Fitting a helical minibinder to UPF0102 protein HED60_18830

The site on UPF0102 protein HED60_18830, from Planctomycetales, poses a mixed chemical problem. Its strands and helices present hydrophobic side chains among numerous arginines, so a binder has to cover greasy surface without leaving nearby charges unpaired. The structures and outcomes described here come from a structural model and, however plausible, are unverified predictions.

The target sequence is MRRWMQLLMRGPDRAVTLGARGERAAASHLKHTGYRILAKNLRSRFGEIDLLAEHRPSGTIIIVEVKTMRSEDPPPEVHVDHHKRRKLSALASQLVKRYRLEDRPVRFDVIGIVWPEGEKQPSRLTHHEAAFESTL

The starting binder, 76 residues long, is MEMTEEERKERIRELKRELRRAKRSYRRYKKAYDKEKAKSPSEQDDDEIMLNRIYLKYLRYRIGDLKEEIEELEAQ

Here is the predicted structure of the unmutated complex.
Amino acid sequence: MRRWMQLLMRGPDRAVTLGARGERAAASHLKHTGYRILAKNLRSRFGEIDLLAEHRPSGTIIIVEVKTMRSEDPPPEVHVDHHKRRKLSALASQLVKRYRLEDRPVRFDVIGIVWPEGEKQPSRLTHHEAAFESTL
Amino acid sequence: MEMTEEERKERIRELKRELRRAKRSYRRYKKAYDKEKAKSPSEQDDDEIMLNRIYLKYLRYRIGDLKEEIEELEAQ
């Protein structure tokens, strides 16, 4: 394989997106702060969820959006747009109803991560609990 | 205030009932999950597989928690 082609076809680990690295860091943070991961990178006809977790002490079901940026300017946005909030709320409602988890609180969090180019770990991670309310 | 012996026994009975329910639910949804996964890929309902996988993991955690609480109360 020619050198220039190898540069273009760098291995799958080099193709791992900033977002994927951010999601792994967010999952690690959750595991170390009293959460248990139920699912990662969910895809369904109802939308996509970055992380689904349970807060062990409270029993709260947490839907987590992960926002990863290379710098603090602009900083990771905490706000989740209205369309995304509606989809996440619908998925949460379906999960709760289907498995009769209505007695469990549901919370929507954002984890903002700053991960500068070339760094082996993020320079900042901020966990915004209850970043938005359900639209349902 | 400290729990009485009768209150402790009643709590253990309640937790054991919850544990049995959780175990039944786990078996039910594990069977449903395995049945769906056994279909050809074009016949599988990906959303059903996803939802059942999530719930099974939740139930594993819940079953573990219930066992721990029962053991703690029985050791008193």
């Amino acid at each position: 394989m020619r050198r220039w082609m190898q540069l273009l076809m760098r291995g799958p680990d080099r193709a791992v997106t900033l977002g994927a690295r951010g999601e792994r860091a967010a999952a690690s943070h959750l595991k170390h702060t009293g959460y248990r991961i139920l699912a990662k990178n969910l895809r369904s006809r109802f939308g996509e969820i970055d992380l689904l977790a349970e807060h062990r002490p409270s029993g709260t079901i947490i839907i987590v959006e992960v926002k990863t940026m290379r710098s603090e300017d602009p900083p990771p946005e905490v706000h989740v747009d209205h369309h995304k909030r509606r989809k996440l709320s619908a998925l949460a409602s379906q999960l709760v109803k289907r498995y009769r988890l209505e007695d469990r609180p549901v919370r929507f969090d954002v984890i903002g991560i700053v991960w500068p180019e070339g760094e082996k770990q993020p320079s900042r991670l901020t966990h915004h609990e209850a970043a938005f309310e359900s639209t349902l | 205030m400290e729990m009485t012996e009768e209150e402790r026994k009643e709590r253990i009975r309640e937790l054991k009932r919850e544990l049995r329910r959780a175990k039944r639910s786990y078996r039910r949804y594990k069977k449903a999950y395995d049945k769906e996964k056994a279909k050809s890929p074009s016949e599988q309902d990906d959303d059903e597989i996803m939802l059942n996988r999530i719930y099974l993991k939740y139930l594993r955690y819940r079953i573990g928690d219930l066992k721990e609480e029962i053991e703690e109360l029985e050791a008193q």

The binder engages mainly through its second helix. Its Met50, Leu51, Ile54, Tyr55 and Tyr58 meet a patch that includes the target's Ala39, Leu42, Leu95 and Tyr99, with acidic residues on either side facing target arginines. Each variant is built on, and compared with, the best design so far, called the template. All changes are to the binder.

Ile54Val/Lys57Glu is predicted to diminish binding. In the template, Ile54 nestles against the target's Ala39, Leu42, Leu52 and Leu95, while Lys57 lies along its Leu38. The variant has no reliable placement. Valine removes a carbon from the hydrophobic patch and glutamate reverses a charge, and either could be responsible.

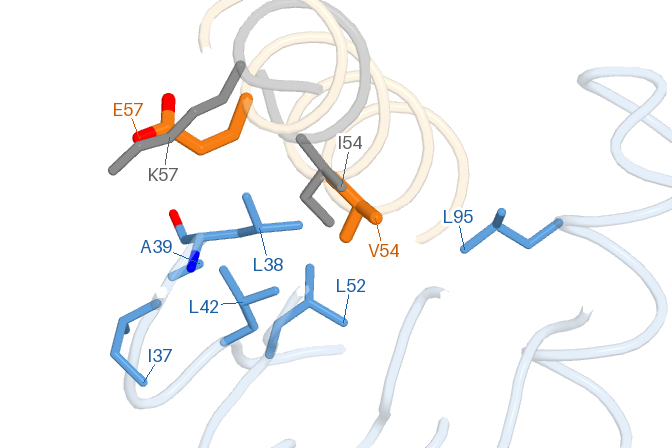
Ile54Val/Lys57Glu near the target's Leu38, Ala39, Leu42 and Leu95, with old side chains gray, new ones orange and target residues blue. In every panel, a dashed line is a polar contact in that particular model; the text goes by what most predictions agree on, which may be fewer bonds.

Met50Phe/Tyr55Phe is inferior by the score. Met50 ordinarily rests against the target's Leu42 and Ser44, and Tyr55 against its Tyr99 and Leu101, but the model cannot settle on an arrangement for this variant. A rigid ring may fit poorly where methionine bends, though the missing hydroxyl at 55 could also matter.

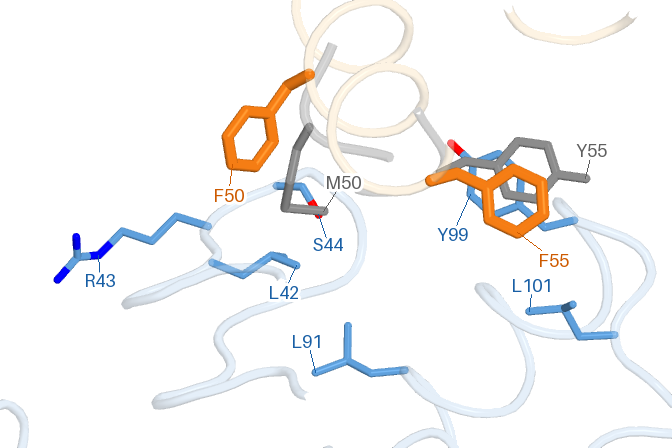
Met50Phe/Tyr55Phe beside the target's Leu42, Ser44, Tyr99 and Leu101.

Ser42Gly/Tyr61Trp is predicted to boost binding greatly and becomes the template. Binder position 42, in a loop, makes no lasting contact as either residue. Trp61 keeps tyrosine's contacts with the target's Arg36 and Leu38 and adds Ile37, suggesting that the broader ring covers this strand better, although glycine may help by loosening the loop. Elsewhere, the binder's Asp45 gains a salt bridge to the target's Arg45 and its Tyr29 a hydrogen bond to the target's Arg98 backbone, while Ile54 loses touch with the target's Leu52 and Leu95.

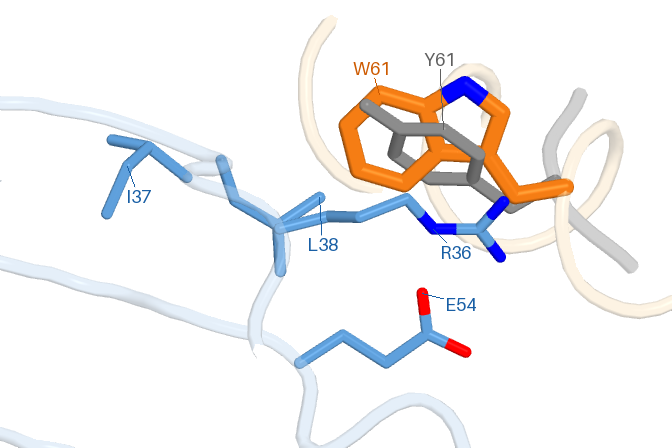
Tyr61Trp against the target's Arg36, Ile37 and Leu38.

With Leu51Met/Ile54Thr, predicted binding diminishes sharply. The template's Leu51 is surrounded by the target's Leu42, Phe46, Arg98 and Tyr99, and Ile54 touches its Leu38 and Ala39. No dependable complex emerges. Threonine brings a hydroxyl to a greasy surface and methionine gives up leucine's branched shape, so both plausibly loosen the fit.

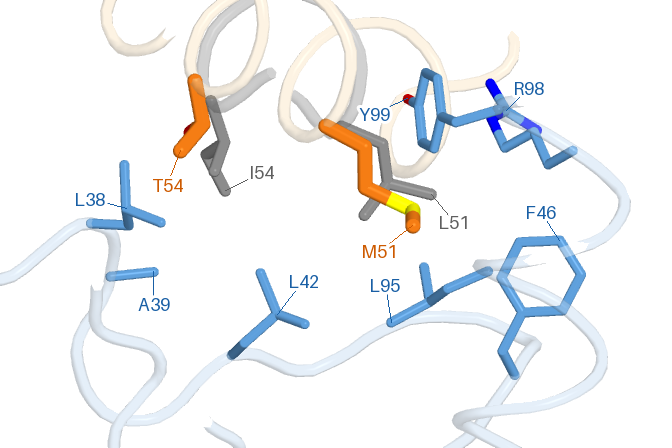
Leu51Met/Ile54Thr laid onto the template's pose, by the target's Leu38, Ala39, Leu42 and Tyr99.

Glu48Asp/Lys57Met is far inferior by the score. Glu48 forms a salt bridge with the target's Arg98, and Lys57 both leans on the target's Leu38 and hydrogen-bonds to its backbone. The variant's position is uncertain. Aspartate has less reach, and methionine resembles lysine's aliphatic stem but lacks the amine for that bond.

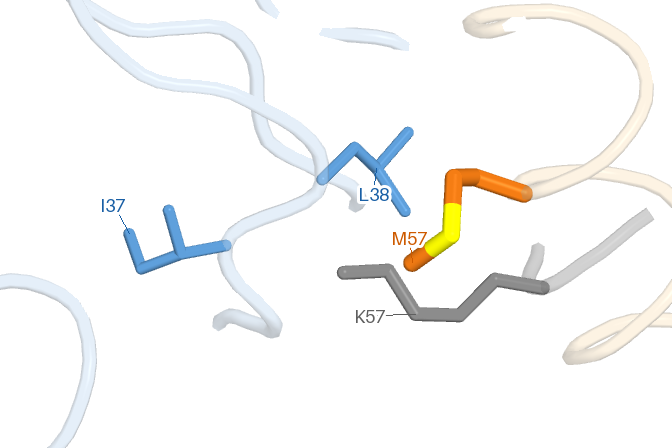
Lys57Met next to the target's Ile37 and Leu38.

Glu48Gln/Lys57Ser also diminishes predicted binding severely, leaving no convincing docking. Glutamine keeps glutamate's length but loses the charge that pairs with the target's Arg98, and serine is probably too short to reach its Leu38. Since the same two positions change together again, their contributions cannot be separated.

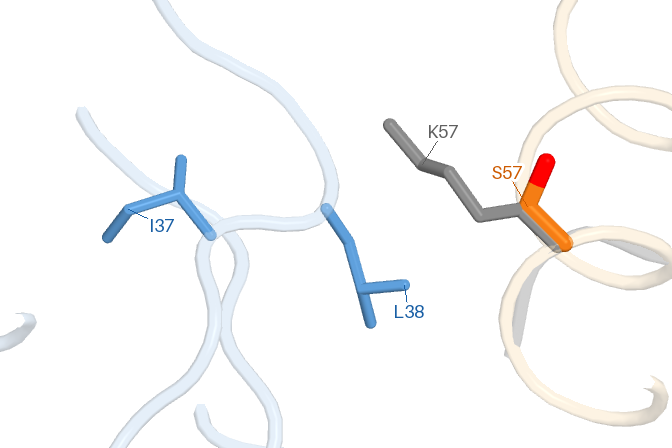
Lys57Ser laid onto the template's pose, near the target's Ile37 and Leu38.

By the score, Leu51Tyr/Trp61Tyr is much inferior, and its binding mode is unresolved. Going back to tyrosine at 61 presumably gives up the contact with the target's Ile37, yet the starting design accommodates that residue. Suspicion therefore also falls on Tyr51, whose ring may crowd the space between the target's Leu42, Phe46 and Tyr99.

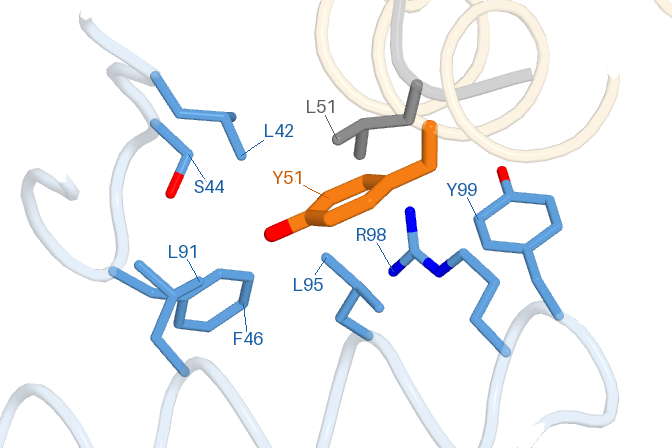
Leu51Tyr among the target's Leu42, Phe46, Arg98 and Tyr99.

Arg13Lys/Tyr55Leu is superior by the score and is carried forward. Binder position 13 has no stable contact before or after. Leu55 still meets the target's Tyr99 but lacks tyrosine's contact with Leu101, and the binder shifts. On its first helix, Ser25 gains a hydrogen bond and Arg28 a salt bridge, both to the target's Glu102. Arg28 also escapes the target's like-charged Arg100, while Tyr29 loses its contacts with the target's Arg98 and Tyr99. The smaller side chain at 55 may permit this reseating, though it is not tested alone.

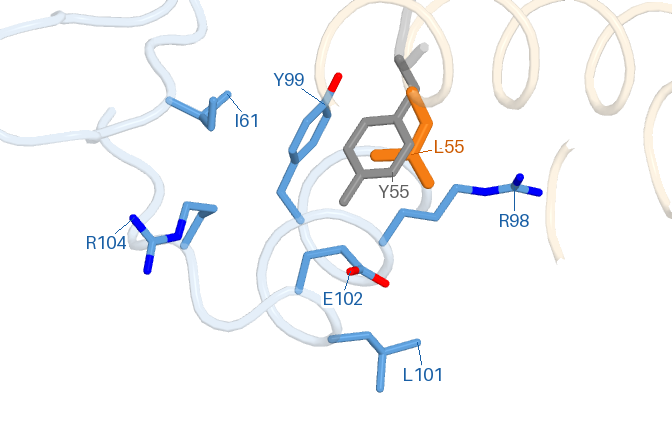
Tyr55Leu near the target's Tyr99, Leu101 and Glu102.

Met50Phe/Ile54Gly is predicted to diminish binding drastically. In the shifted template, Met50 touches the target's Leu42 and Leu91, and Ile54 its Ala39 and Leu42. The variant finds no secure seat. Glycine removes a hydrophobic side chain entirely and tends to destabilize helices, which could explain the loss whatever phenylalanine does.

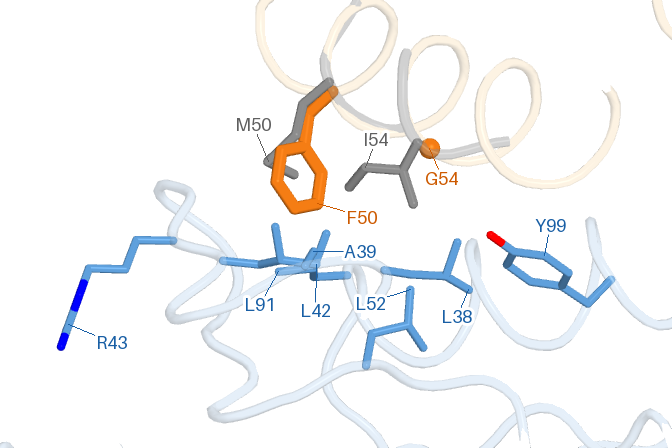
Met50Phe/Ile54Gly laid onto the template's pose, by the target's Ala39, Leu42 and Leu91.

Met50Phe/Leu59Met likewise proves far inferior by the score, with no trustworthy orientation. Leu59 only grazes the target's Glu102, so the likelier problem is a ring at 50, beside the target's Leu42 and Leu91. All three variants carrying Phe50 lose ground, although each includes a second change.

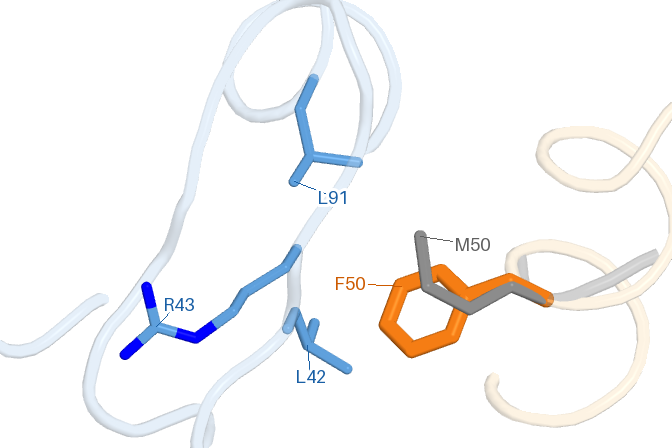
Met50Phe laid onto the template's pose, beside the target's Leu42 and Leu91.

Arg21Lys/Asn52Asp is predicted to boost binding and supplies the new template. Arg21 merely brushes the target's Asp103, whereas Lys21 forms a salt bridge with it. At binder position 52, a hydrogen bond to the target's Arg98 becomes a salt bridge, so that arginine now pairs with both Glu48 and Asp52. The binder's Asp45 and Asp47 also gain contacts with the target's Arg45. Better charge pairing is a reasonable explanation, and either change may contribute.

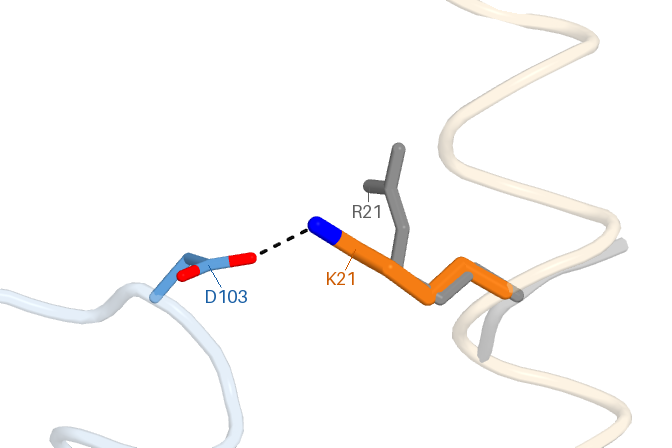
Arg21Lys facing the target's Asp103.

For Lys21Asp/Leu51Gln, the prediction is greatly diminished binding. The template's Lys21 pairs with the target's Asp103, and Leu51 sits against its Gln94, Leu95 and Arg98. The variant cannot be placed with confidence. Aspartate would confront another acid, while glutamine would put a polar amide where leucine offers hydrophobic contact.

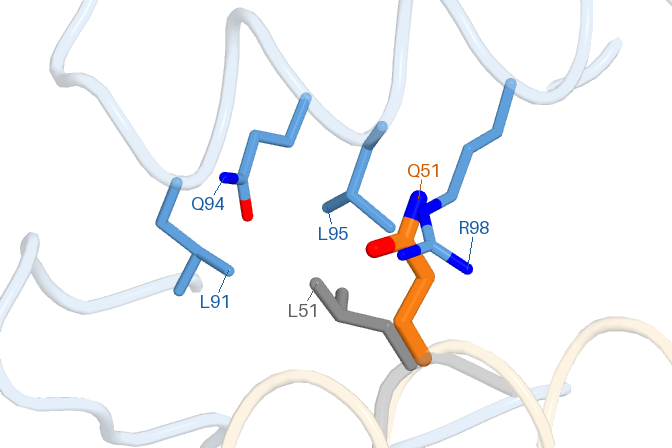
Leu51Gln laid onto the template's pose, near the target's Gln94, Leu95 and Arg98.

Pro41Glu/Glu71Ala leaves the score essentially unchanged, and the template stays. Neither the loop position nor the one late in the second helix holds a consistent contact with the target, before or after, which fits the lack of effect.

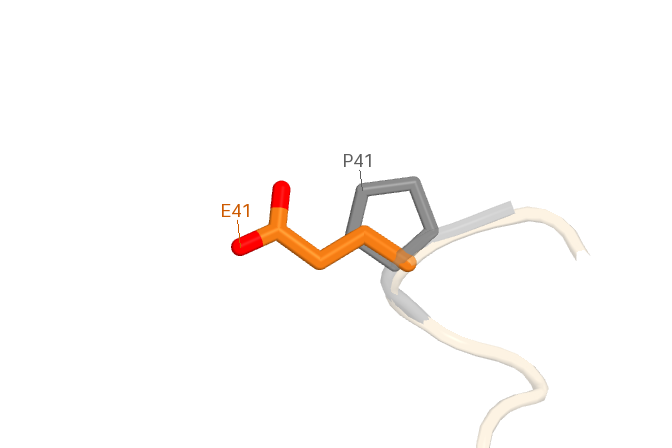
Pro41Glu, with no target residue close enough to be drawn.

Asp47Tyr/Trp61Val is predicted to diminish binding steeply, and no well-defined complex results. Asp47 lies against the target's Ser44 and Arg45, holding the latter through both a salt bridge and a hydrogen bond to its backbone. Tyrosine cannot supply that charge, and valine is probably too small to span the target's Arg36, Ile37 and Leu38 as tryptophan does.

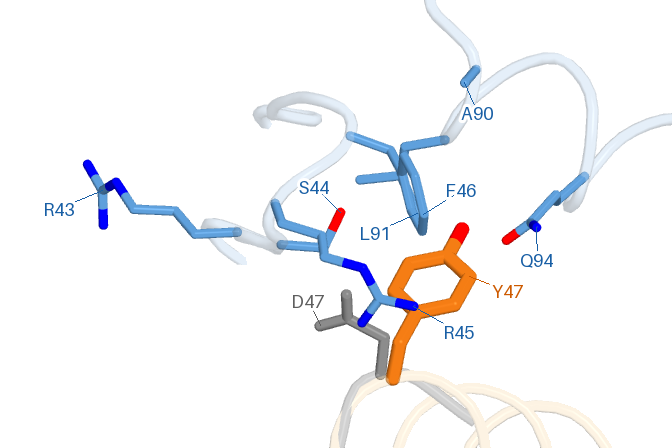
Asp47Tyr laid onto the template's pose, by the target's Ser44, Arg45 and Phe46.

The score rates Asp45Asn/Asp47Thr far inferior. Both binder aspartates form salt bridges with the target's Arg45, and with neutral replacements the docking becomes uncertain. Asparagine and threonine can still make hydrogen bonds, so the result suggests that this target loop wants negative charge, beyond mere polarity.

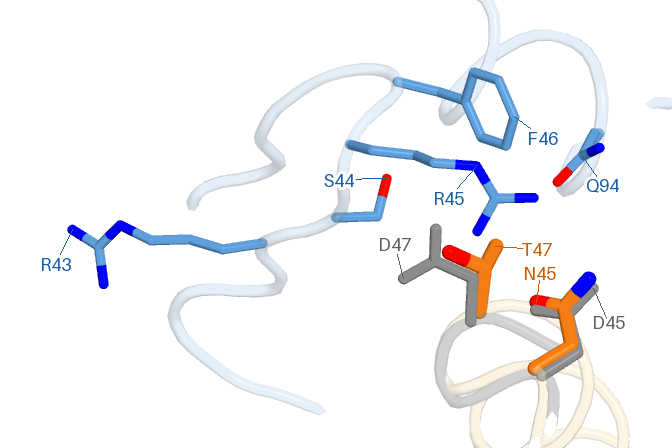
Asp45Asn/Asp47Thr laid onto the template's pose, around the target's Ser44 and Arg45.

Glu48Lys/Asp65Glu strongly diminishes predicted binding, with no credible placement. Lysine at 48 would turn attraction to the target's Arg98 into repulsion. Asp65 bridges the target's Arg36 and Arg56 while lying near its acidic Glu54, so a longer side chain could also upset that balance despite keeping the charge.

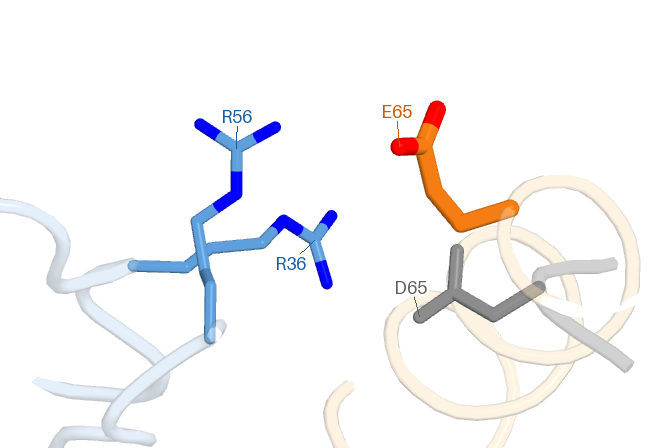
Asp65Glu near the target's Arg36 and Arg56.

Lys21Arg/Leu55Val is inferior by the score, though the complex remains defined. Arginine again only skims the target's Asp103, forfeiting the salt bridge. Val55 touches the target's Arg98 instead of Tyr99. The binder's Asp47 loses its hydrogen bond to the target's Arg45 backbone, and Tyr58 its contact with the target's Leu38, while Tyr29 picks up the target's Arg98. Several small losses probably add up.

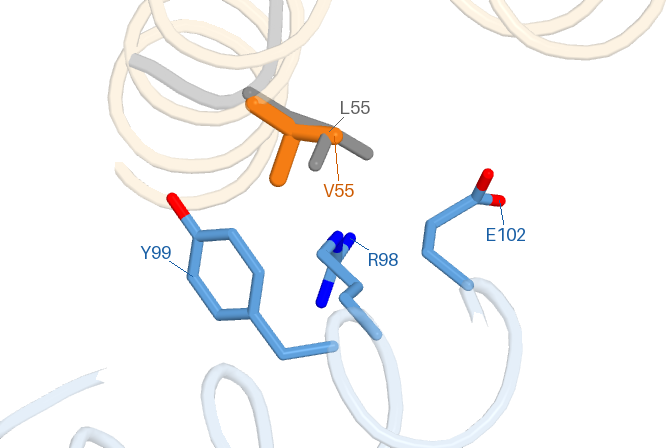
Leu55Val beside the target's Arg98, Tyr99 and Glu102.

A large drop in predicted binding follows Lys57Glu/Leu59Ile, and the model finds no firm arrangement. Leu59 has only a glancing contact with the target's Glu102, which makes position 57 the stronger suspect. Glutamate cannot donate a hydrogen bond to the target's Leu38 backbone as lysine does.

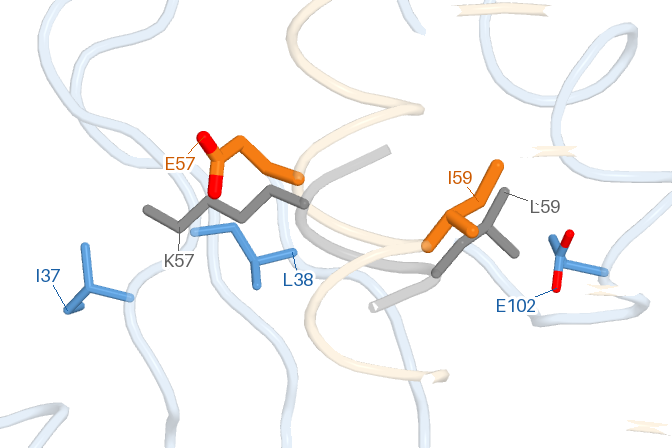
Lys57Glu/Leu59Ile with the target's Ile37, Leu38 and Glu102.

Glu48Ile/Ile54Ala is greatly inferior by the score and has no reliable docking. Isoleucine at 48 cannot form the salt bridge to the target's Arg98, and alanine at 54 would leave its Ala39 and Leu42 less covered. Either loss might suffice.

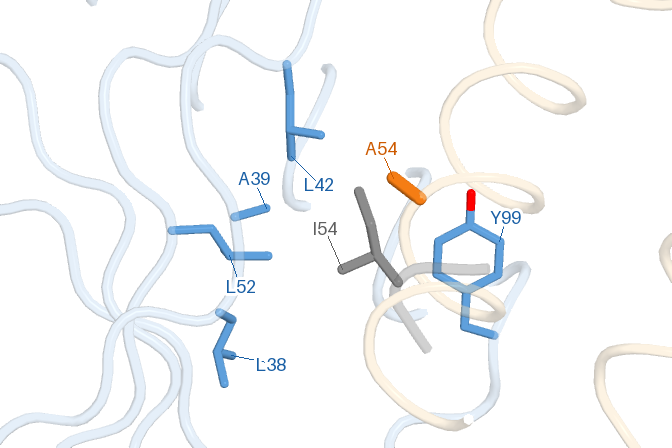
Ile54Ala near the target's Leu38, Ala39 and Leu42.

The best design overall carries Arg13Lys/Arg21Lys/Ser42Gly/Asn52Asp/Tyr55Leu/Tyr61Trp. It is far superior to the start by the score, and its interface is predicted with confidence.

Its sequence is MEMTEEERKERIKELKRELRKAKRSYRRYKKAYDKEKAKSPGEQDDDEIMLDRILLKYLRWRIGDLKEEIEELEAQ

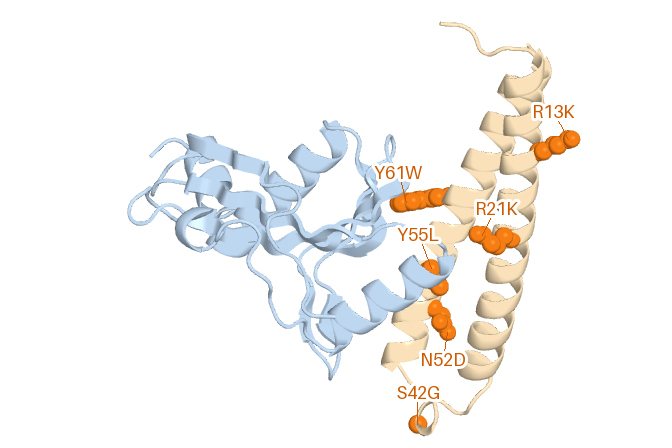
The whole final complex, target pale blue and binder pale orange, with side chains that differ from the start as orange spheres.

The predictions favor a binder with a closely fitted hydrophobic center. Met50 and Ile54 cover the target's Leu42, Leu51 meets its Leu95, and Leu55 and Tyr58 meet its Tyr99. Along the target strand from Arg36 to Leu38, they favor the broad ring of Trp61 and the long hydrogen-bond donor Lys57.

Around that center, they favor complementary charges. The binder's Asp45 and Asp47 serve the target's Arg45, its Glu48 and Asp52 serve the target's Arg98, and its Asp65 serves the target's Arg36 and Arg56. On the first helix, Lys21, Ser25 and Arg28 answer the target's acidic Asp103 and Glu102.

Because changes come in pairs, these preferences are inferences. With that caution, the predictions argue against rings at binder positions 50 and 51, polar residues at 51, smaller or polar residues at 54, valine at 55 or 61, replacing Lys57, and removing or reversing the charges that face the target's Arg45 and Arg98.